An antibody Fv against the bacterial UPF0102 protein SAMN06297421_101632

Target sequence: MKWTYETGLLGEEIAAQWLEDHYGMRLLESRYKTKAGEIDLIMLDKDTVVFVEVKTRMTSLPGTGIAAVNQQKQRRIARAATLYLMRMEWLGKAVRFDVMEVHPDDMLYIPNAFQPGGMFYR

Starting Fv sequences: VH: QVQLVQSGAEVKKPGASVKVSCKASGYNITFYRMNWMRQAPGQGLEWMGWILAYFGTTKYADKFQGRVTFTLDTSISTAYMELSRLRSDDTAVYYCARLYILERNFEYWGQGTLVTVSS VL: DVVMTQSPLSLPVTLGQPASISCRSSQSLSDIFLGPILHWYLQKPGQSPQLLIYKVSNRASGVPDRFSGSGSGTDFTLKISRVEAEDVGVYYCMQAFSSHYTFGQGTKLEIK

Predicted starting complex, target first:
């Protein structure tokens, strides 16, 4: 399967539909952008707010993108997540940071892929 | 540019089945829920359900469960809706529409297919 | 299923005058996690429905700013500030908050 100019957009749509279909998650928001960072998908898994990083790959080799969520990227995601939780008045809610890697013929889902420091530390 | 082109009008007798096609162009139908709606003459719109090829999943509105079947042939970019055991109150225009999951709306609709069920 | 009730069902309007269409749901279209998922479609004579407003108040691409949406909970409104001839058709609200989507009965807007 060949990816196009809008591969990132399609990856987010695939990921959202997959999480809904397989885990019963509800999409709360997509492409949440702040000055401090961005979150690709914000999902609800029962009572847990889930911040999902979506990686779209041109290869069929699973797992090659997981190492790409470096600590700088994790901090930007965490800052954006904090701003979202403040806006919603949800600072006390359970949260999780997941990674979804979308390939042409498959996907790799890593729940609880990282736990940024600060307010998310337990 | 996204287009959905449906098959032509059909006339059926009660008890028969009808299969309406919806050919997509400008995008890959594998990755999007294709929804089906209908509109009886002088009436409002009614959602019938959807099919998603990528995961092989379907959802049918309760009213149509057991009578409607959605299928896809991704090799020719075509979705199908088959309604069986037709009744006169199944006379309607049937629409396909692509769901945009991130906003849960329908931006693109087929032109509609009139199905007339008469004895 | 969530029942969507529109008012009025028939709406004759003089060109250039405002129009307002009400849509009421049988249960809330939002909860503590998710805001209302309520859309408006216009079906012009002889055409398929077209998306007009999504998620209560967001205009779809190409929709003139004379169209606006508002509401919360169970009560939603579509407003046209100045009706033009091209606005003739049937307006439908639709909820996509639940897993079974439902439409209102439609409001037929006509020019008198």
């Amino acid at each position: 399967m060949k990816w196009t100019y809008e591969t990132g957009l399609l990856g987010e749509e695939i990921a959202a539909q997959w999480l809904e279909d397989h885990y019963g998650m509800r999409l709360l928001e997509s492409r949440y952008k702040t000055k401090a960072g961005e979150i690709d998908l914000i999902m609800l898994d029962k009572d847990t707010v889930v911040f999902v990083e979506v990686k779209t790959r041109m290869t069929s080799l699973p797992g090659t993108g997981i190492a790409a969520v470096n600590q700088q990227k994790q901090r930007r995601i965490a800052r954006a997540a904090t701003l979202y939780l403040m806006r919603m008045e949800w600072l006390g809610k359970a949260v999780r940071f997941d990674v979804m890697e979308v390939h042409p013929d498959d996907m790799l889902y890593i729940p609880n892929a990282f736990q940024p420091g600060g307010m998310f530390y337990r | 540019q996204v287009q959905l082109v449906q098959s032509g009008a059909e006339v059926k007798k009660p008890g028969a089945s009808v299969k309406v096609s919806c050919k997509a162009s400008g995008y890959n139908i594998t990755f999007y829920r294709m929804n089906w709606m209908r509109q009886a003459p002088g009436q409002g719109l009614e959602w019938m359900g959807w099919i998603l090829a990528y995961f092989g999943t379907t959802k049918y509105a309760d009213k149509f469960q057991g009578r409607v079947t959605f299928t896809l042939d991704t090799s020719i970019s075509t979705a199908y809706m088959e309604l069986s055991r037709l009744r006169s109150d199944d006379t309607a225009v049937y629409y396909c529409a692509r769901l945009y999951i991130l906003e849960r709306n329908f931006e693109y609709w087929g032109q509609g297919t009139l199905v007339t069920v008469s004895s | 299923d969530v029942v969507m009730t529109q008012s009025p069902l028939s709406l004759p309007v003089t060109l250039g005058q405002p129009a307002s269409i009400s849509c009421r749901s049988s249960q809330s279209l939002s909860d503590i996690f998710l805001g209302p998922i309520l859309h408006w479609y216009l079906q012009k004579p002889g055409q398929s429905p077209q998306l007009l407003i999504y998620k209560v108040s967001n205009r779809a691409s190409g929709v003139p700013d004379r169209f606006s949406g508002s509401g919360s909970g169970t009560d939603f409104t579509l407003k046209i500030s100045r009706v033009e001839a091209e606005d003739v058709g049937v307006y439908y609200c639709m909820q996509a908050f639940s897993s079974h989507y439902t439409f209102g009965q439609g409001t037929k807007l006509e020019i008198k």

Binder residues are marked HC (heavy chain) or LC (light chain), and unmarked residues belong to the target. Numbering is sequential along each chain. Nothing was measured in a laboratory: all structures and effects were computed.

The site centred on a target helix that presented nonpolar Leu10, Ile14 and Trp18 alongside polar Glu13, Gln17, Glu20 and Asp21. The HC loops covered this helix, while the first LC loop reached the strand residues Arg26, Leu28 and Leu44. Each candidate was compared with the parent, meaning the best design up to that point.

The first candidate carried HC Arg33→Phe, replacing an arginine that formed salt bridges with Glu20 and Asp21. Swapping in phenylalanine was predicted to leave the Fv a far weaker binder. No reliable pose emerged, but a neutral ring presumably left both carboxylates without their countercharge.

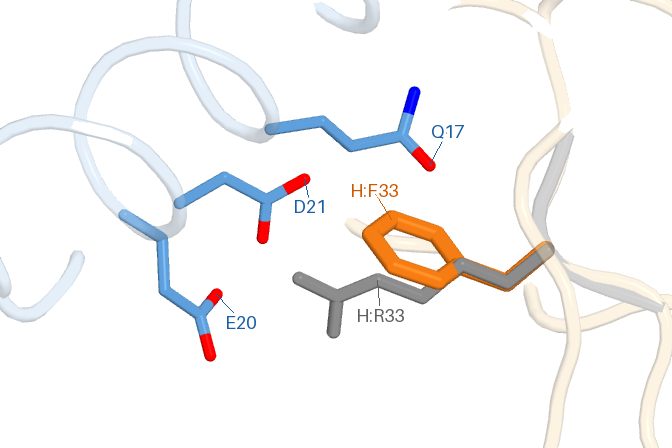
HC Arg33→Phe is overlaid on the parent's pose, with the old side chain gray, the new one orange, and target Gln17, Glu20 and Asp21 blue. Dashes in these pictures mark polar contacts in a single prediction; the text goes by what most predictions agree on, which may be fewer bonds.

HC Leu102→Trp enlarged a residue that lay against Glu13, Leu27 and Ser30. Predicted binding deteriorated relative to the parent. The complex could not be modelled with confidence, although the indole may have been too bulky for this spot between helix and strand.

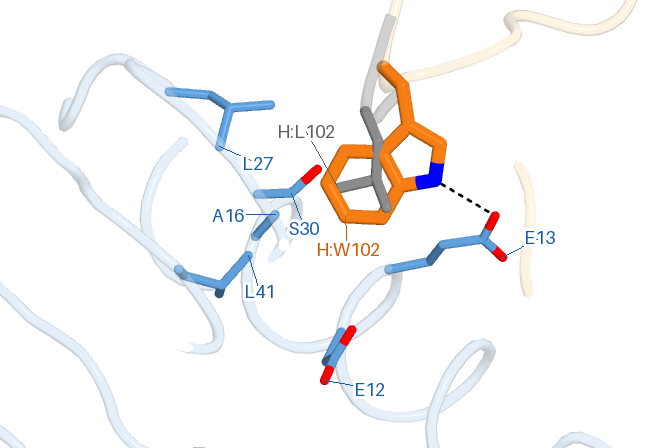
HC Leu102→Trp is shown with target Glu13, Leu27 and Ser30.

HC Leu52→His altered a side chain resting on Gln17. If the Fv took on this mutation, its engagement was expected to be impaired. The new contacts were uncertain, but a polar ring plausibly covered the glutamine's methylene groups less well than leucine had.

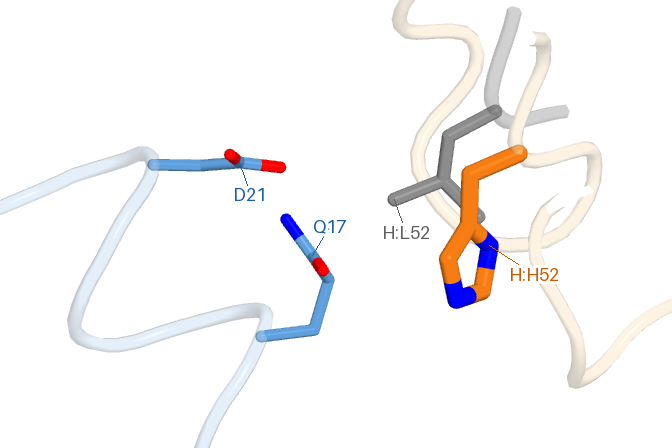
HC Leu52→His appears beside target Gln17 and Asp21.

LC Leu34→Ile moved the branch point of a side chain touching Arg26 and Leu28. The swap made the Fv a stronger predicted binder, and this candidate became the parent. Isoleucine touched the same residues, so the contacts did not explain the gain, though its β-branch may have steadied the loop.

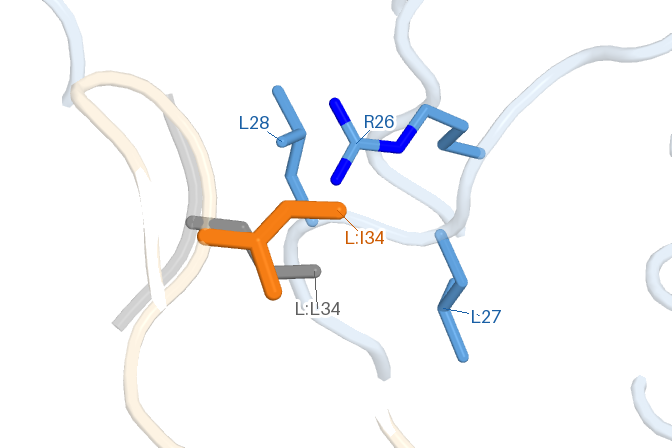
LC Leu34→Ile is drawn with target Arg26, Leu27 and Leu28.

HC Tyr32→Leu removed a ring that contacted Leu10 and Glu13. Computed binding held about steady, and the parent was retained. Leucine kept only the Glu13 contact. Nearby, HC Arg33 gained packing and a hydrogen bond with Gln17, HC Tyr54 reached Pro104, and HC Phe55 left Gln17. These gains and losses may have cancelled.

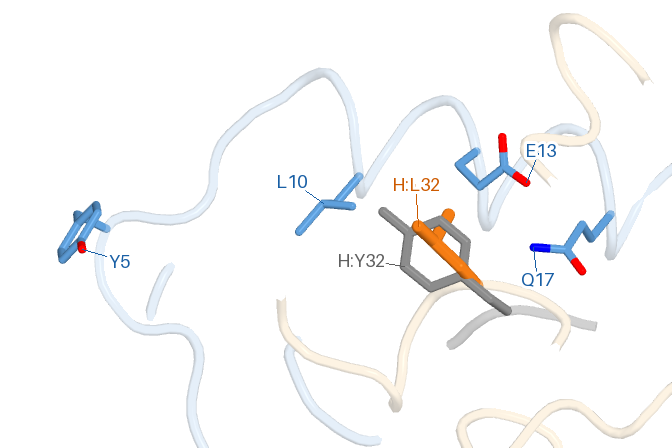
HC Tyr32→Leu is shown with target Leu10, Glu13 and Gln17.

LC Asp31→Glu lengthened an acid that was salt-bridged to Arg26. With this mutation, engagement was predicted to be severely impaired, and no dependable pose was found. Since the charge was unchanged, the extra methylene may have misplaced the carboxylate or disturbed the loop.

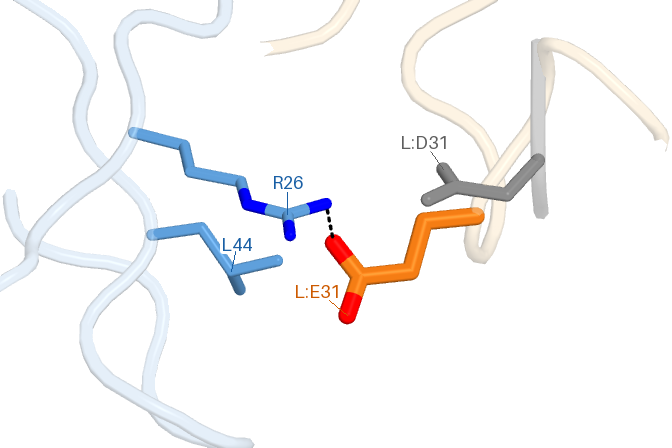
LC Asp31→Glu appears with target Arg26 and Leu44.

HC Tyr54→Arg replaced a tyrosine that leaned on Ile14 and hydrogen-bonded to the backbone of His103 and Asp106. Introducing arginine gave a stronger predicted binder, and the mutation was carried forward. Arginine preserved those contacts and added a hydrogen bond to the Pro104 backbone, while HC Phe55 reached Ile14 and HC Thr57 met Asp21. Its guanidinium, rich in hydrogen-bond donors, probably suited this run of backbone carbonyls.

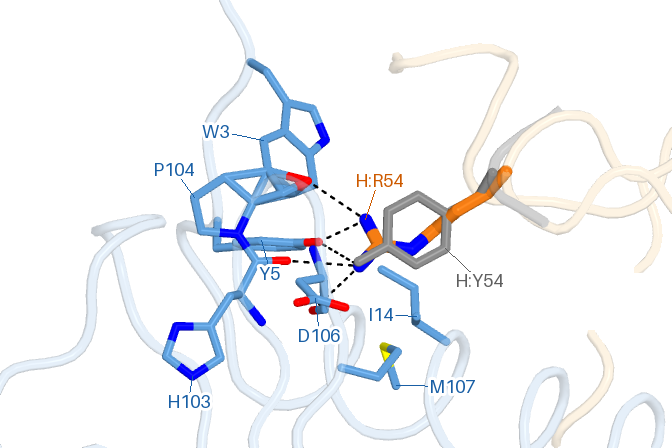
HC Tyr54→Arg is drawn with target Ile14, His103, Pro104 and Asp106.

HC Phe31→Tyr added a hydroxyl to a residue that sat against Trp3, Leu10 and Ile14 and made a backbone hydrogen bond to Gln17. Modelled binding fell below the parent's. All those contacts persisted, leaving the cause unclear. One possibility was the cost of bringing a polar group into nonpolar surroundings.

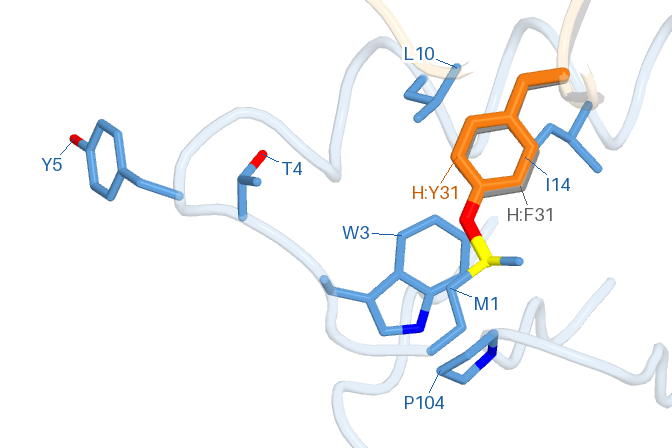
HC Phe31→Tyr is shown with target Trp3, Leu10 and Ile14.

HC Arg54→Ile exchanged the arginine that spanned Ile14 and the backbone of His103, Pro104 and Asp106. If the Fv adopted isoleucine, its engagement was expected to suffer. The new residue touched only Trp3. HC Phe55 lost Ile14, HC Leu102 traded Glu12 for Leu27, and Glu13 hydrogen-bonded to HC Tyr32 instead of HC Ile101. The likely problem was that a hydrocarbon side chain could not donate hydrogen bonds to the target backbone.

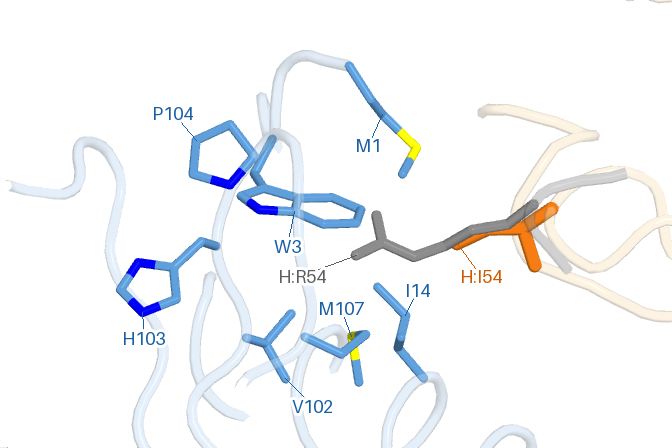
HC Arg54→Ile appears with target Trp3, Ile14, His103 and Pro104.

HC Asn28→Thr changed a residue that only grazed Met1. Swapping in threonine left a weaker predicted binder. Threonine settled against Met1, but HC Phe55 lost touch with Ile14. Contact with a possibly mobile terminus may have been poor compensation for packing on the helix.

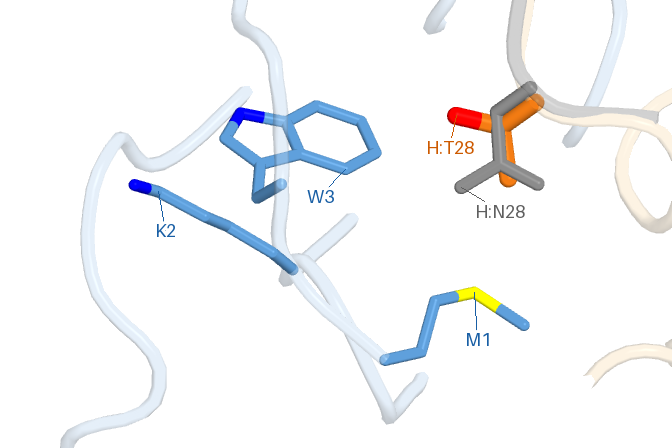
HC Asn28→Thr is drawn with target Met1, Lys2 and Trp3.

HC Leu52→Ser shortened the side chain covering Gln17. Predicted binding deteriorated sharply against the parent, and the Fv could not be placed reliably. Taken with histidine, this suggested a need for nonpolar bulk: both replacements were polar, and serine also gave up most of the volume.

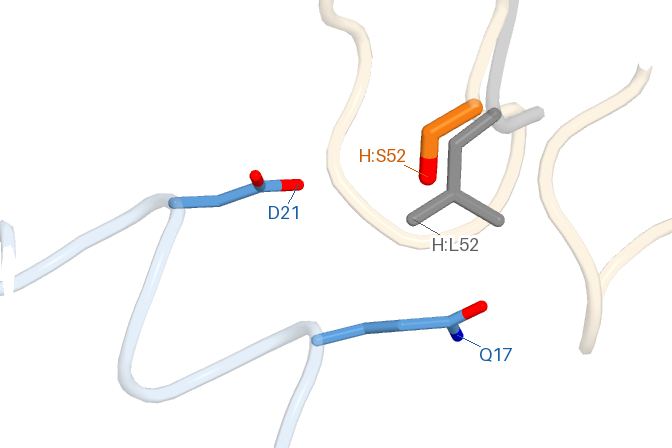
HC Leu52→Ser is overlaid on the parent's pose beside target Gln17 and Asp21.

LC Asp31→Leu removed the charge paired with Arg26. With leucine here, engagement was expected to be impaired. It made no lasting target contact. Elsewhere, HC Phe31 lost Trp3, LC Phe33 reached Leu28, and HC Leu102 gained a backbone hydrogen bond to Glu13. The missing salt bridge probably mattered, yet glutamate had fared worse, suggesting that aspartate's short reach counted along with its charge.

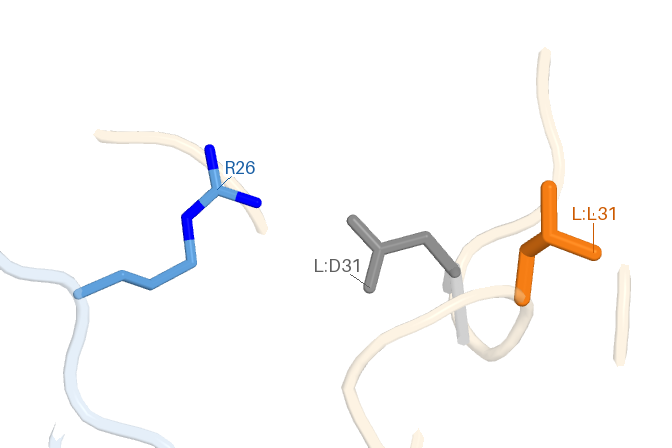
LC Asp31→Leu is shown with target Arg26.

HC Phe31→Asn put a small amide in place of the ring adjoining Trp3, Leu10 and Ile14. The exchange was predicted to leave the Fv a weaker binder. Asparagine retained Leu10, Ile14 and the backbone hydrogen bond to Gln17, but no longer reached Trp3. As with tyrosine, added polarity seemed ill suited to this patch.

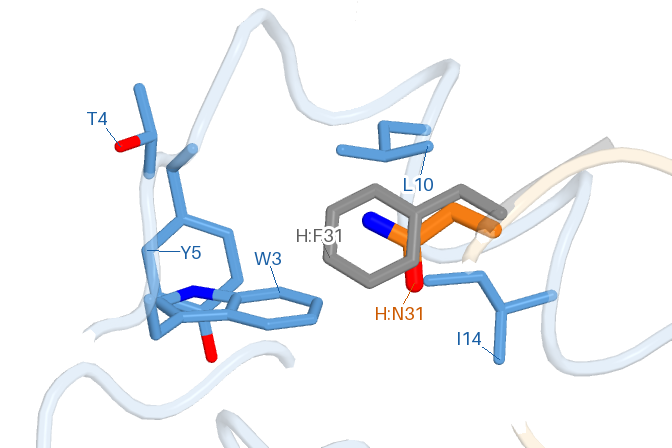
HC Phe31→Asn appears with target Trp3, Leu10 and Ile14.

HC Ile101→Leu reshaped a residue that touched Glu13 and Gln17 and formed a backbone hydrogen bond to Glu13. Predicted binding improved over the parent, and the mutation was kept. Leucine held that hydrogen bond while lying along Ala16, Gln17 and Glu20, and HC Leu102 gained its own backbone hydrogen bond to Glu13. Branching farther from the main chain probably let the loop fit the helix more closely.

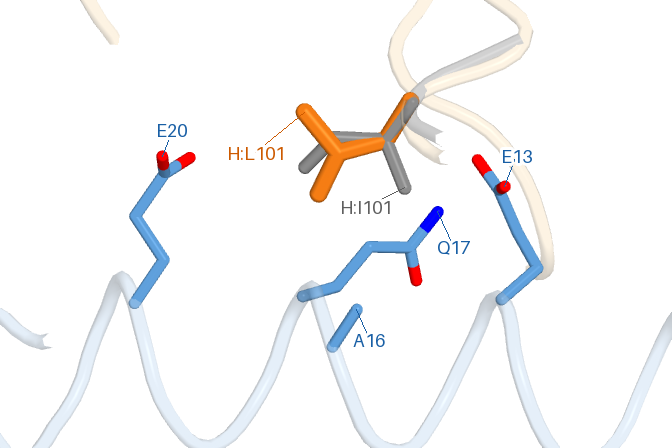
HC Ile101→Leu is drawn with target Glu13, Ala16, Gln17 and Glu20.

The best design overall combined LC Leu34→Ile, HC Tyr54→Arg and HC Ile101→Leu. It was predicted to bind far better than the starting Fv, although its interface was modelled with only moderate confidence.

Final Fv sequences: VH: QVQLVQSGAEVKKPGASVKVSCKASGYNITFYRMNWMRQAPGQGLEWMGWILARFGTTKYADKFQGRVTFTLDTSISTAYMELSRLRSDDTAVYYCARLYLLERNFEYWGQGTLVTVSS VL: DVVMTQSPLSLPVTLGQPASISCRSSQSLSDIFIGPILHWYLQKPGQSPQLLIYKVSNRASGVPDRFSGSGSGTDFTLKISRVEAEDVGVYYCMQAFSSHYTFGQGTKLEIK

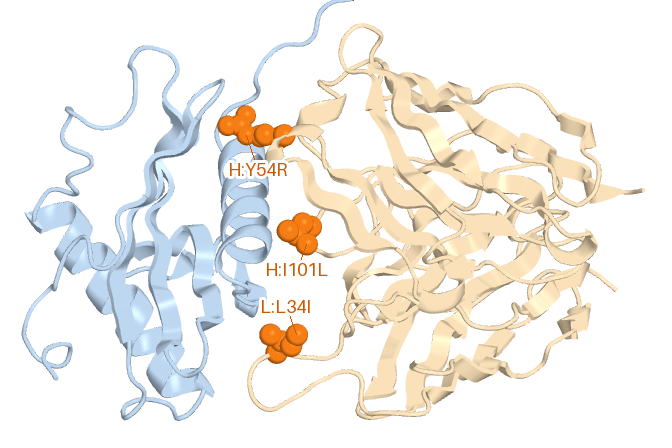
The whole final complex is shown with the target pale blue, the Fv pale orange, and the mutated side chains LC Ile34, HC Arg54 and HC Leu101 as orange spheres.

Against this target, the predictions favored well-placed polar anchors: arginine at HC 33 for Glu20 and Asp21, aspartate at LC 31 for Arg26, and arginine at HC 54 for the backbone around Pro104. Between them, they favored closely fitted nonpolar side chains, namely phenylalanine at HC 31 over Leu10 and Ile14, leucines at HC 52, 101 and 102 along the helix, and isoleucine at LC 34 against Leu28. HC 32 accepted either tyrosine or leucine.

The predictions disfavored hydrophobic replacements for the anchors, a longer acid at LC 31, polar groups at HC 31 or 52, tryptophan at HC 102 and threonine at HC 28. Shape appeared to matter even between isomers, since leucine was preferred to isoleucine on the helix and the reverse held on the strand.